The target was a bacterial DUF6953 family protein.

Target sequence: MTTAAVAEWMLAQVRERGMLEQEVAVYAIFRQFGAEFTYTNENGSPAIARPVLNAFKRLSGDEVVWSRADRSWRLREHYDRVGRQQE

Starting nanobody, numbered sequentially along the chain: QVQLQESGGGLVQAGGSLKLSCTASGLTDFTIYLGWFRQIARKKREFVASISNLGGKTNYLDSVKGRFIISRDDAKNTLYLQMNSLKPEDTAVYYCAAGTSSLNRRLEERYDYWGQGTQVTVSS

Computed backbone of the complex, before any changes:
């Protein structure tokens, strides 16, 4: 399993479901791909490994945005601001 | 099929304790949260407690915090609610629930699967 394969899976989830919550993604990645693609941050919370996030950012490009309010990735809408981070 | 079954309810005097169990089967890789809700007659289901399947982070209704303890046993796919220092106002049907979203996890609408409930009655 590779970081590229996990990133492709993440993009597929966003496309299929319209949205992918970060915590849901961490759990599903751990279950489907294994612990090497996640880590425990300094607060004790599970998180997605940075190489996976970097690969996902490169793969998804402008198609996907990050919603701070929902702590989720979703498909870009016409009304979104330029850039990945949205409110 | 996701199936949830509660057990452990009953009649107990105020100040007493009960431990509820919920056995789960068919949970998916997207089932991130398990929780307990309760329903007093003619009211909406009230959030009681939740636990994350990843990392074990818990959340409690303020009125039960310090008295109730949610926990789970991954090997047995079983969720628990230890209820201590029970009060008559804790009398309700208690439901086990499982959800695929972490957003607003206190809301019953965020839980996709439900048990049939177990009655807890706390007498004065």
């Amino acid at each position: 399993m590779t970081t590229a394969a996990v990133a492709e899976w993440m993009l597929a989830q966003v496309r299929e479901r319209g949205m992918l919550e970060q915590e849901v993604a961490v759990y599903a990645i751990f279950r489907q791909f294994g612990a090497e693609f996640t880590y425990t941050n300094e607060n004790g919370s599970p998180a997605i490994a940075r190489p996976v996030l970097n690969a996902f950012k490169r793969l998804s490009g402008d198609e996907v945005v990050w919603s701070r309010a929902d702590r989720s990735w979703r498909l870009r809408e016409h009304y979104d601001r330029v850039g990945r981070q949205q409110e | 099929q996701v199936q949830l079954q509660e057990s452990g309810g009953g009649l107990v005097q105020a100040g007493g304790s009960l431990k509820l169990s919920c056995t789960a089967s068919g949970l998916t890789d997207f089932t991130i949260y398990l929780g307990w809700f309760r329903q007093i007659a003619r009211k909406k289901r009230e959030f009681v407690a939740s636990i994350s399947n990843l990392g074990g982070k818990t959340n409690y209704l303020d009125s039960v915090k310090g008295r109730f303890i949610i926990s789970r046993d991954d090997a047995k796919n079983t969720l628990y609610l230890q209820m201590n220092s029970l009060k008559p106002e804790d009398t309700a049907v208690y439901y086990c629930a499982a959800g695929t979203s972490s957003l607003n996890r206190r809301l019953e609408e965020r839980y996709d699967y439900w048990g049939q409930g177990t009655q807890v009655t706390v007498s004065s």

All structures and effects described here were computed, and none was measured by experiment.

The first design applied S102->D to the starting nanobody, which served as the template until a better design replaced it. In CDR3, the serine hydrogen-bonded to target E21 and E23, reached E21 through its backbone too, and rested against E23. The mutation was predicted to weaken affinity and was dropped. No reliable binding pose emerged, but a carboxylate would plausibly be repelled by the two glutamates and could not replace the hydroxyl as a hydrogen-bond donor.

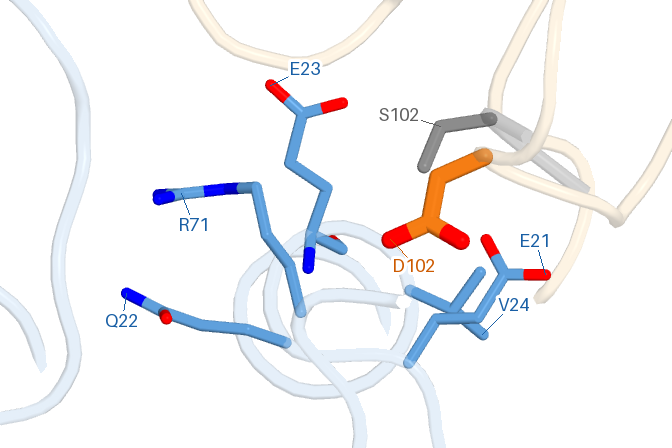
S102->D laid onto the template's pose, with the old side chain in gray, the new in orange, and target E21, Q22, E23, V24 and R71 in blue. Each close-up shows one of several predicted models, with close polar atoms joined by dashes; the description keeps to bonds found in a majority of the models.

R105->I changed a CDR3 arginine that only grazed target E23. Taken alone, it was predicted to give tighter binding, and this design became the template. The isoleucine made no lasting contact with the target, so the contacts did not explain the gain. An effect on the loop's own conformation was one possibility.

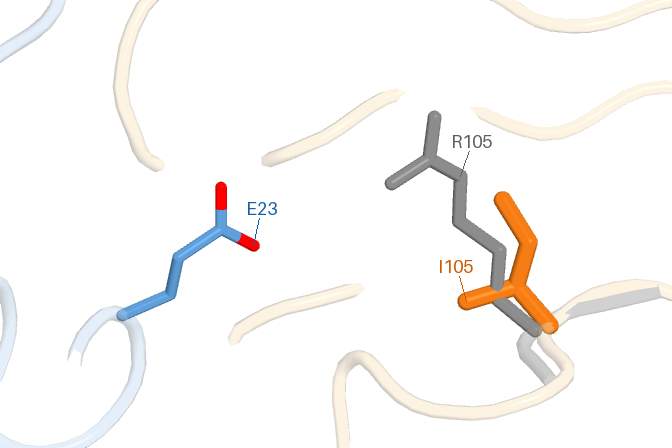
R105->I beside target E23.

S102->N placed a neutral amide where the serine bonded to target E21 and E23. Compared with the template, its predicted binding was judged far worse, and it was discarded. The model found no dependable pose. Since asparagine is uncharged and can donate hydrogen bonds, the site probably required the small size and exact geometry of serine.

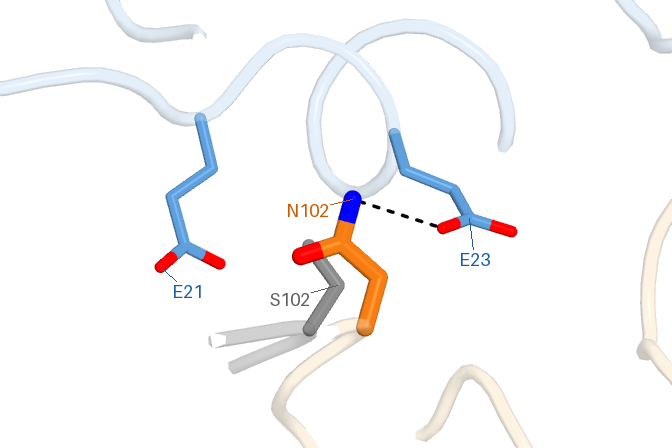
S102->N with target E21 and E23.

S102->R offered a positive charge in place of the same serine, next to target E21 and E23. The variant was a far worse binder in the prediction, and serine stayed. Again the pose was uncertain. Acidic, neutral and basic replacements had all lost ground, suggesting that fit mattered more here than complementary charge.

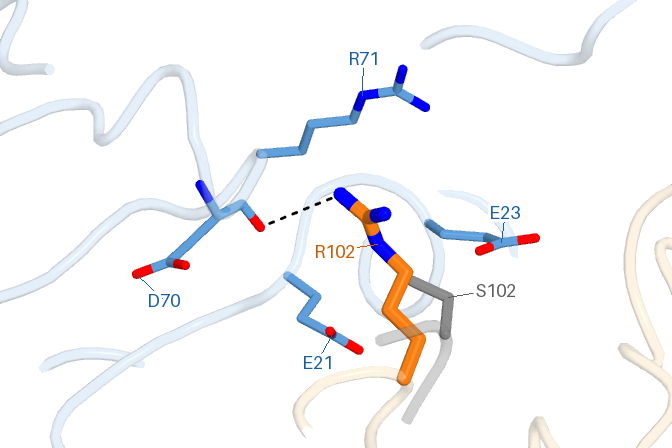
S102->R with target E21, E23, D70 and R71.

I32->V removed one carbon from a CDR1 side chain lying against E23, V24 and Y27 on a target helix. Carrying it, the nanobody was expected to attach far more firmly, and the design became the template. Valine kept the contacts with V24 and Y27 but no longer met E23, and binder S102 lost its hydrogen bond to that glutamate. The smaller residue may have relieved crowding beside the charged group while preserving the useful nonpolar packing.

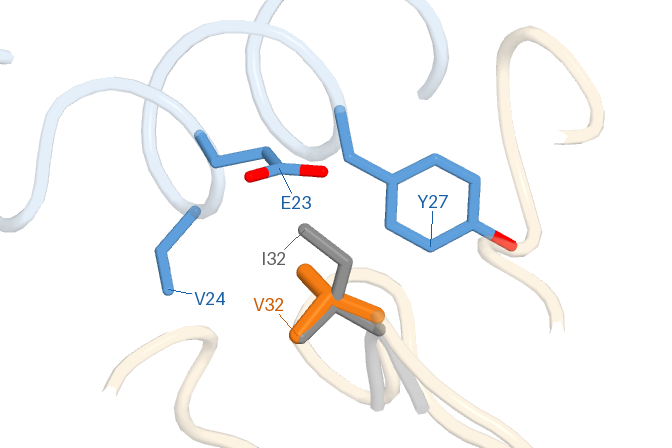
I32->V with target E23, V24 and Y27.

L103->V shortened a CDR3 leucine that packed against target E21 and D70. One would expect weaker binding from this variant, according to the model, and it was set aside. Valine hardly reached either residue. Even acidic side chains offer carbon atoms to pack against, and leucine's extra length was probably needed to cover them.

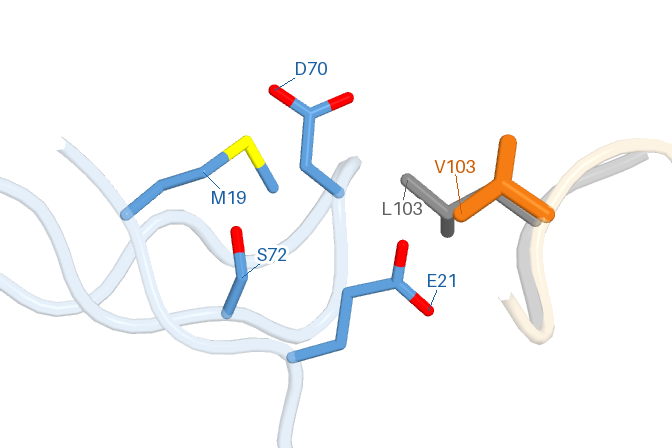
L103->V with target M19, E21, D70 and S72.

F30->L replaced the CDR1 phenylalanine that rested on target W9, V24 and A28. Predicted affinity fell sharply, and the template was retained. The variant could not be placed with confidence. Leucine preserved hydrophobicity, so this helical patch seemed to need the breadth or flat face of an aromatic ring as well.

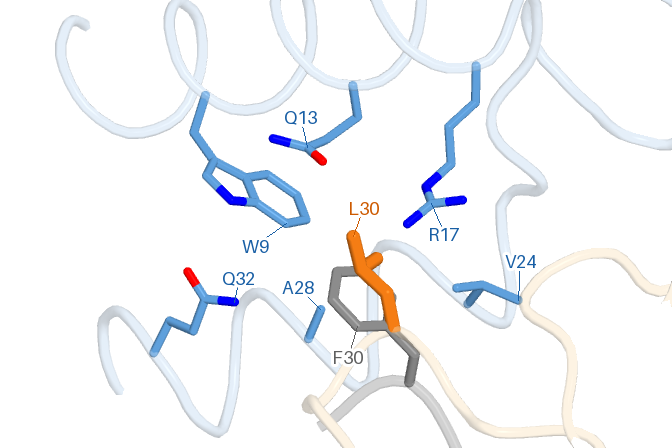
Binder F30->L with target W9, Q13, R17, V24, A28 and Q32.

L54->I rearranged a CDR2 side chain that nestled against V26, Y27, F30 and P46 of the target. On its own, the mutation was predicted to loosen binding greatly, and it was rejected. No convincing pose was obtained. The two residues have the same volume, but isoleucine branches next to the backbone, which may have strained the loop or kept the side chain from settling into the patch.

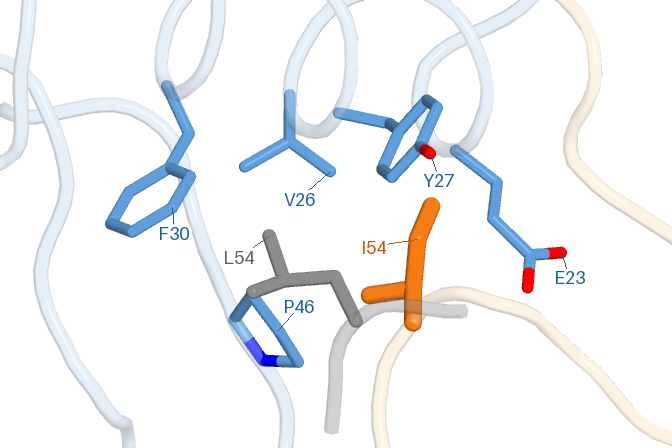
L54->I with target E23, V26, Y27, F30 and P46.

L54->F put an aromatic ring in place of that leucine, facing target V26, Y27, F30 and P46. Set against the template, its computed binding was judged about equivalent, and leucine was kept. Phenylalanine touched the same residues. The patch apparently had room for a larger group that branched farther from the backbone, without rewarding the added bulk.

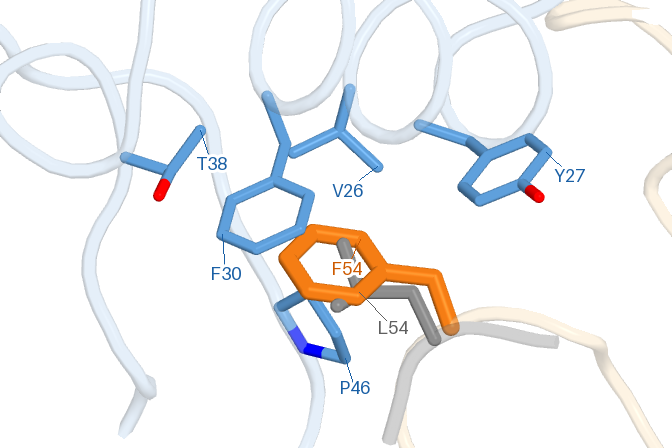
L54->F with target V26, Y27, F30, T38 and P46.

T31->V exchanged a hydroxyl for a methyl group on a CDR1 residue that only brushed target Y27. The variant was modelled as a worse binder and was not adopted. Valine remained just as peripheral, while the neighbouring binder F30 lost contact with target A28. The threonine may therefore have helped to hold the loop in a shape that seated the ring.

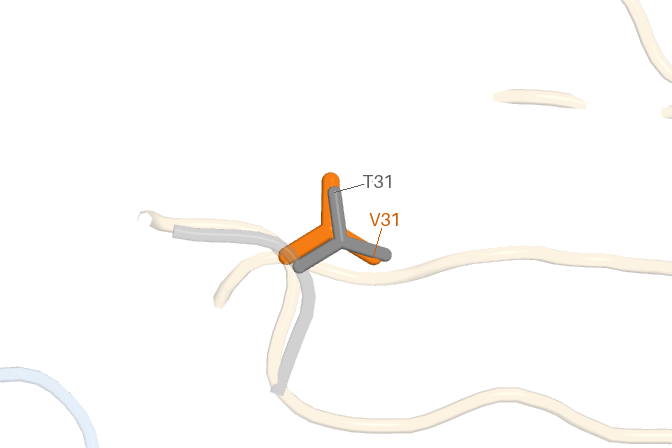
T31->V, with no target residue near enough to be drawn.

G55->E added a side chain to a CDR2 glycine that made only glancing contact with target P46. With it, the nanobody was predicted to attach far less firmly, so glycine remained. The glutamate packed on P46 but brought its negative charge close to target E23, and binder L54 lost contact with target F30. Repulsion and disturbed packing, perhaps from the loss of glycine's backbone freedom, probably outweighed the new contact.

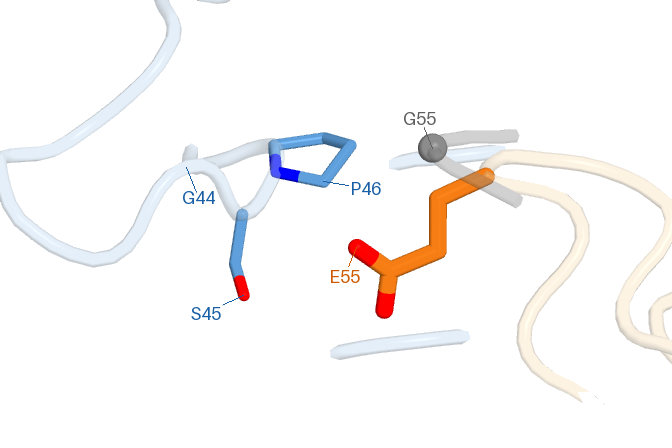
G55->E with target G44, S45 and P46.

L54->M gave an unbranched side chain to the position touching target V26, Y27, F30 and P46. The model led one to expect about equally tight binding, and the template was unchanged. Methionine preserved all of leucine's partners. Together with the phenylalanine and isoleucine results, this suggested that the site accepted varied hydrophobic shapes provided they did not branch at the beta carbon.

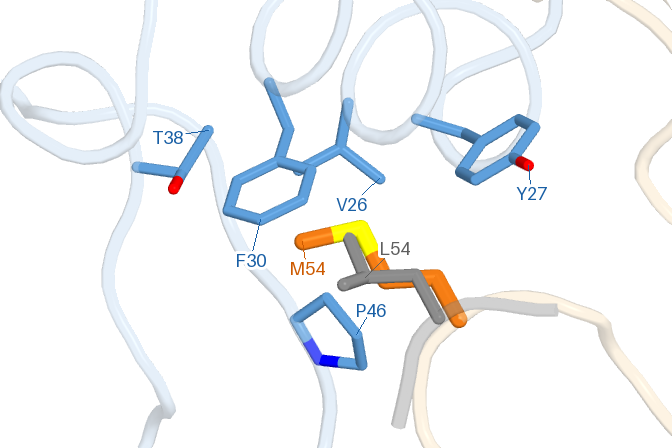
L54->M with target V26, Y27, F30, T38 and P46.

S101->N altered the CDR3 serine that hydrogen-bonded to E21 on a target strand. The mutation greatly weakened predicted affinity and was abandoned. The pose was too uncertain to show new contacts. As at position 102, the longer amide probably could not form its bond from the place that suited a compact hydroxyl.

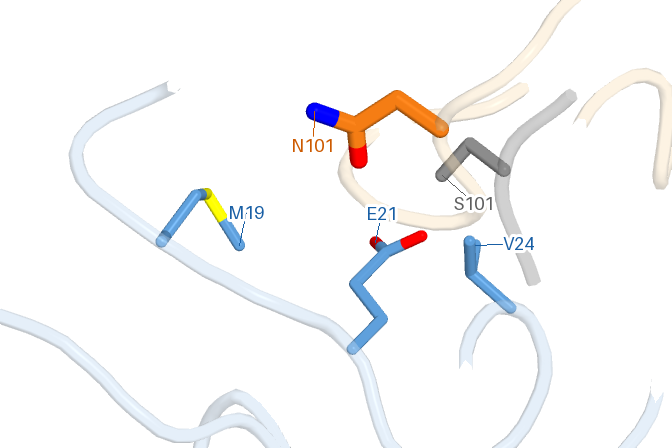
S101->N with target M19, E21 and V24.

N53->M replaced a polar CDR2 residue lying against target Y27. By itself, it was predicted to tighten binding, and this design became the template. Methionine also packed on Y27, and binder D29 gained a hydrogen bond to target Q32. A flexible, sulfur-containing side chain likely suited the aromatic ring better than an amide, which is costly to strip of water, although the new bond in CDR1 may also have contributed.

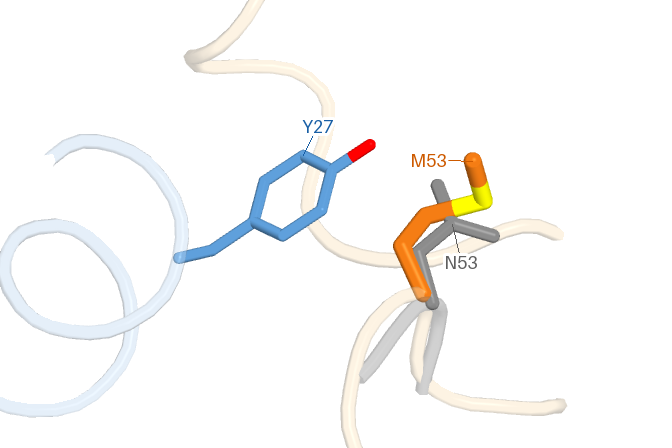
N53->M against target Y27.

D29->E lengthened a CDR1 aspartate that packed on target R31 and Q32, forming a salt bridge with the former and a hydrogen bond with the latter. Its predicted binding was judged worse than the template's, and aspartate was retained. Glutamate kept the packing and the hydrogen bond and also touched target A28, but the salt bridge disappeared. The extra methylene presumably carried the charge out of register with R31.

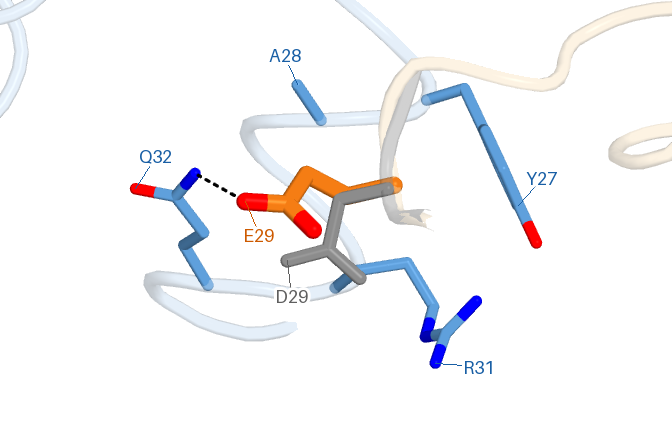
D29->E with target Y27, A28, R31 and Q32.

F30->W enlarged the binder's ring, which in this template lay against target W9, R17, V24 and A28. The variant was computed to be about as good a binder, and phenylalanine stayed. Tryptophan kept W9, R17 and V24 while trading A28 for Q13. The even exchange supported the idea that this patch favored a broad aromatic surface, with little to gain from a bigger one.

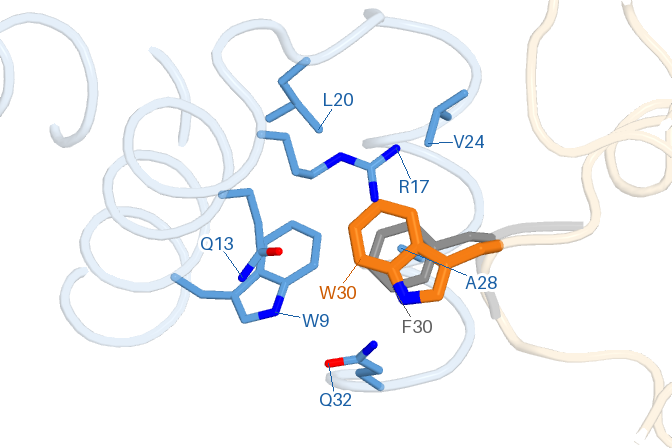
Binder F30->W with target W9, Q13, R17, L20, V24, A28 and Q32.

M53->R substituted a charged side chain for the methionine resting on target Y27. Carrying this mutation, the nanobody was expected to hold less firmly, and it was not taken forward. Arginine packed on Y27 and hydrogen-bonded to it, but binder D29 lost both its bond and its packing with target Q32. As with asparagine, a polar group here coincided with the absence of that CDR1 bond, hinting that position 53 influenced how the whole nanobody sat.

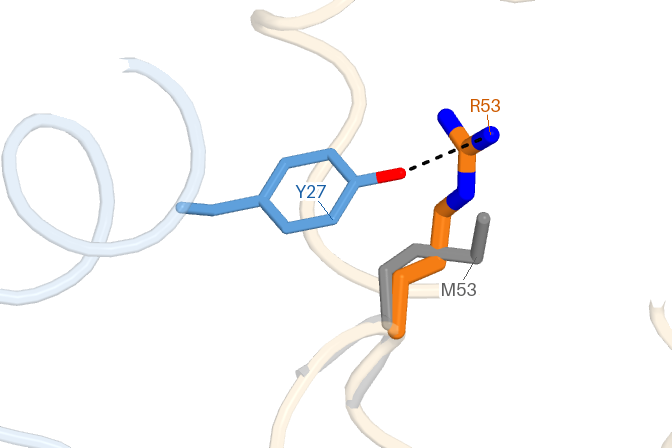
M53->R against target Y27.

F30->E put a carboxylate in place of the binder's ring, which contacted target W9, R17, V24 and A28. One would predict far weaker binding for this variant, and the template stood. No trustworthy pose was found. Any attraction to R17 was probably too small to repay the loss of aromatic packing and the cost of placing a charge against a largely nonpolar patch.

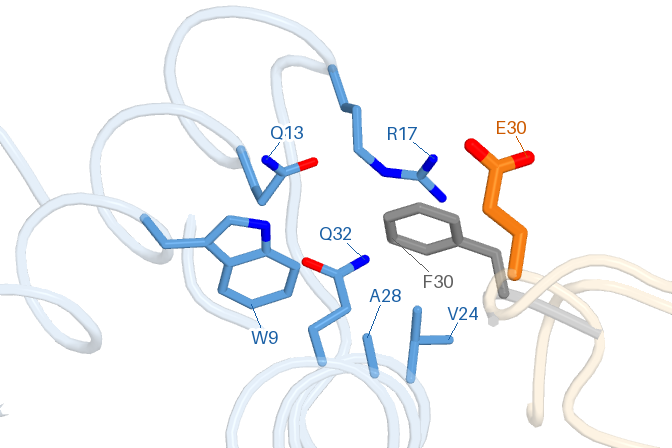
Binder F30->E laid onto the template's pose, with target W9, Q13, R17, V24, A28 and Q32.

The best design overall carried R105->I + I32->V + N53->M. It was predicted to bind far better than the starting nanobody, and its interface was modelled with confidence.

Final sequence: QVQLQESGGGLVQAGGSLKLSCTASGLTDFTVYLGWFRQIARKKREFVASISMLGGKTNYLDSVKGRFIISRDDAKNTLYLQMNSLKPEDTAVYYCAAGTSSLNIRLEERYDYWGQGTQVTVSS

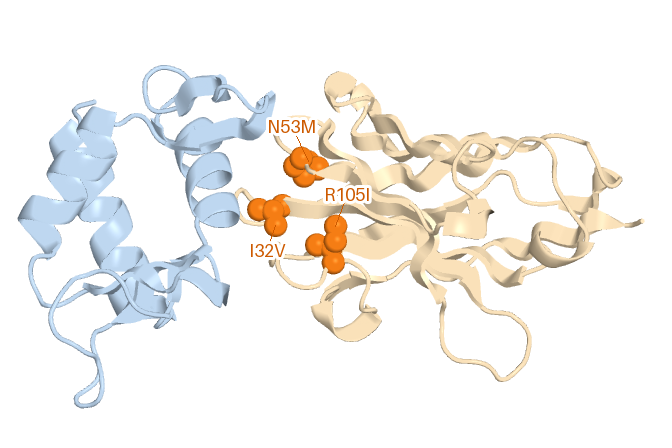
The final complex, with the target in pale blue, the nanobody in pale orange, and the side chains that differ from the start as orange spheres.

On the target's largely helical face, the predictions favored closely fitted hydrophobic residues. Binder position 30 needed an aromatic ring against target W9, R17 and V24, with phenylalanine and tryptophan about equal. Valine suited position 32 against V24 and Y27, and methionine suited position 53 against Y27. Position 54 accepted leucine, methionine or phenylalanine against target V26, Y27, F30 and P46.

The polar contacts appeared to depend on exact length. The predictions favored aspartate at binder position 29 for the salt bridge to target R31, and serines at 101 and 102 for hydrogen bonds to E21, with leucine at 103 reaching E21 and D70. Binder Y33, which hydrogen-bonded to target E23, was never varied. At the margins, threonine 31 and glycine 55 were best left alone, and isoleucine was preferred to arginine at 105 for reasons the contacts did not reveal.

The changes to avoid, by the same predictions, were larger residues at 101 and 102, a shorter one at 103, a longer acid at 29, a non-aromatic residue at 30, polar groups at 53, beta-branching at 54, and added negative charge near target E21 and E23.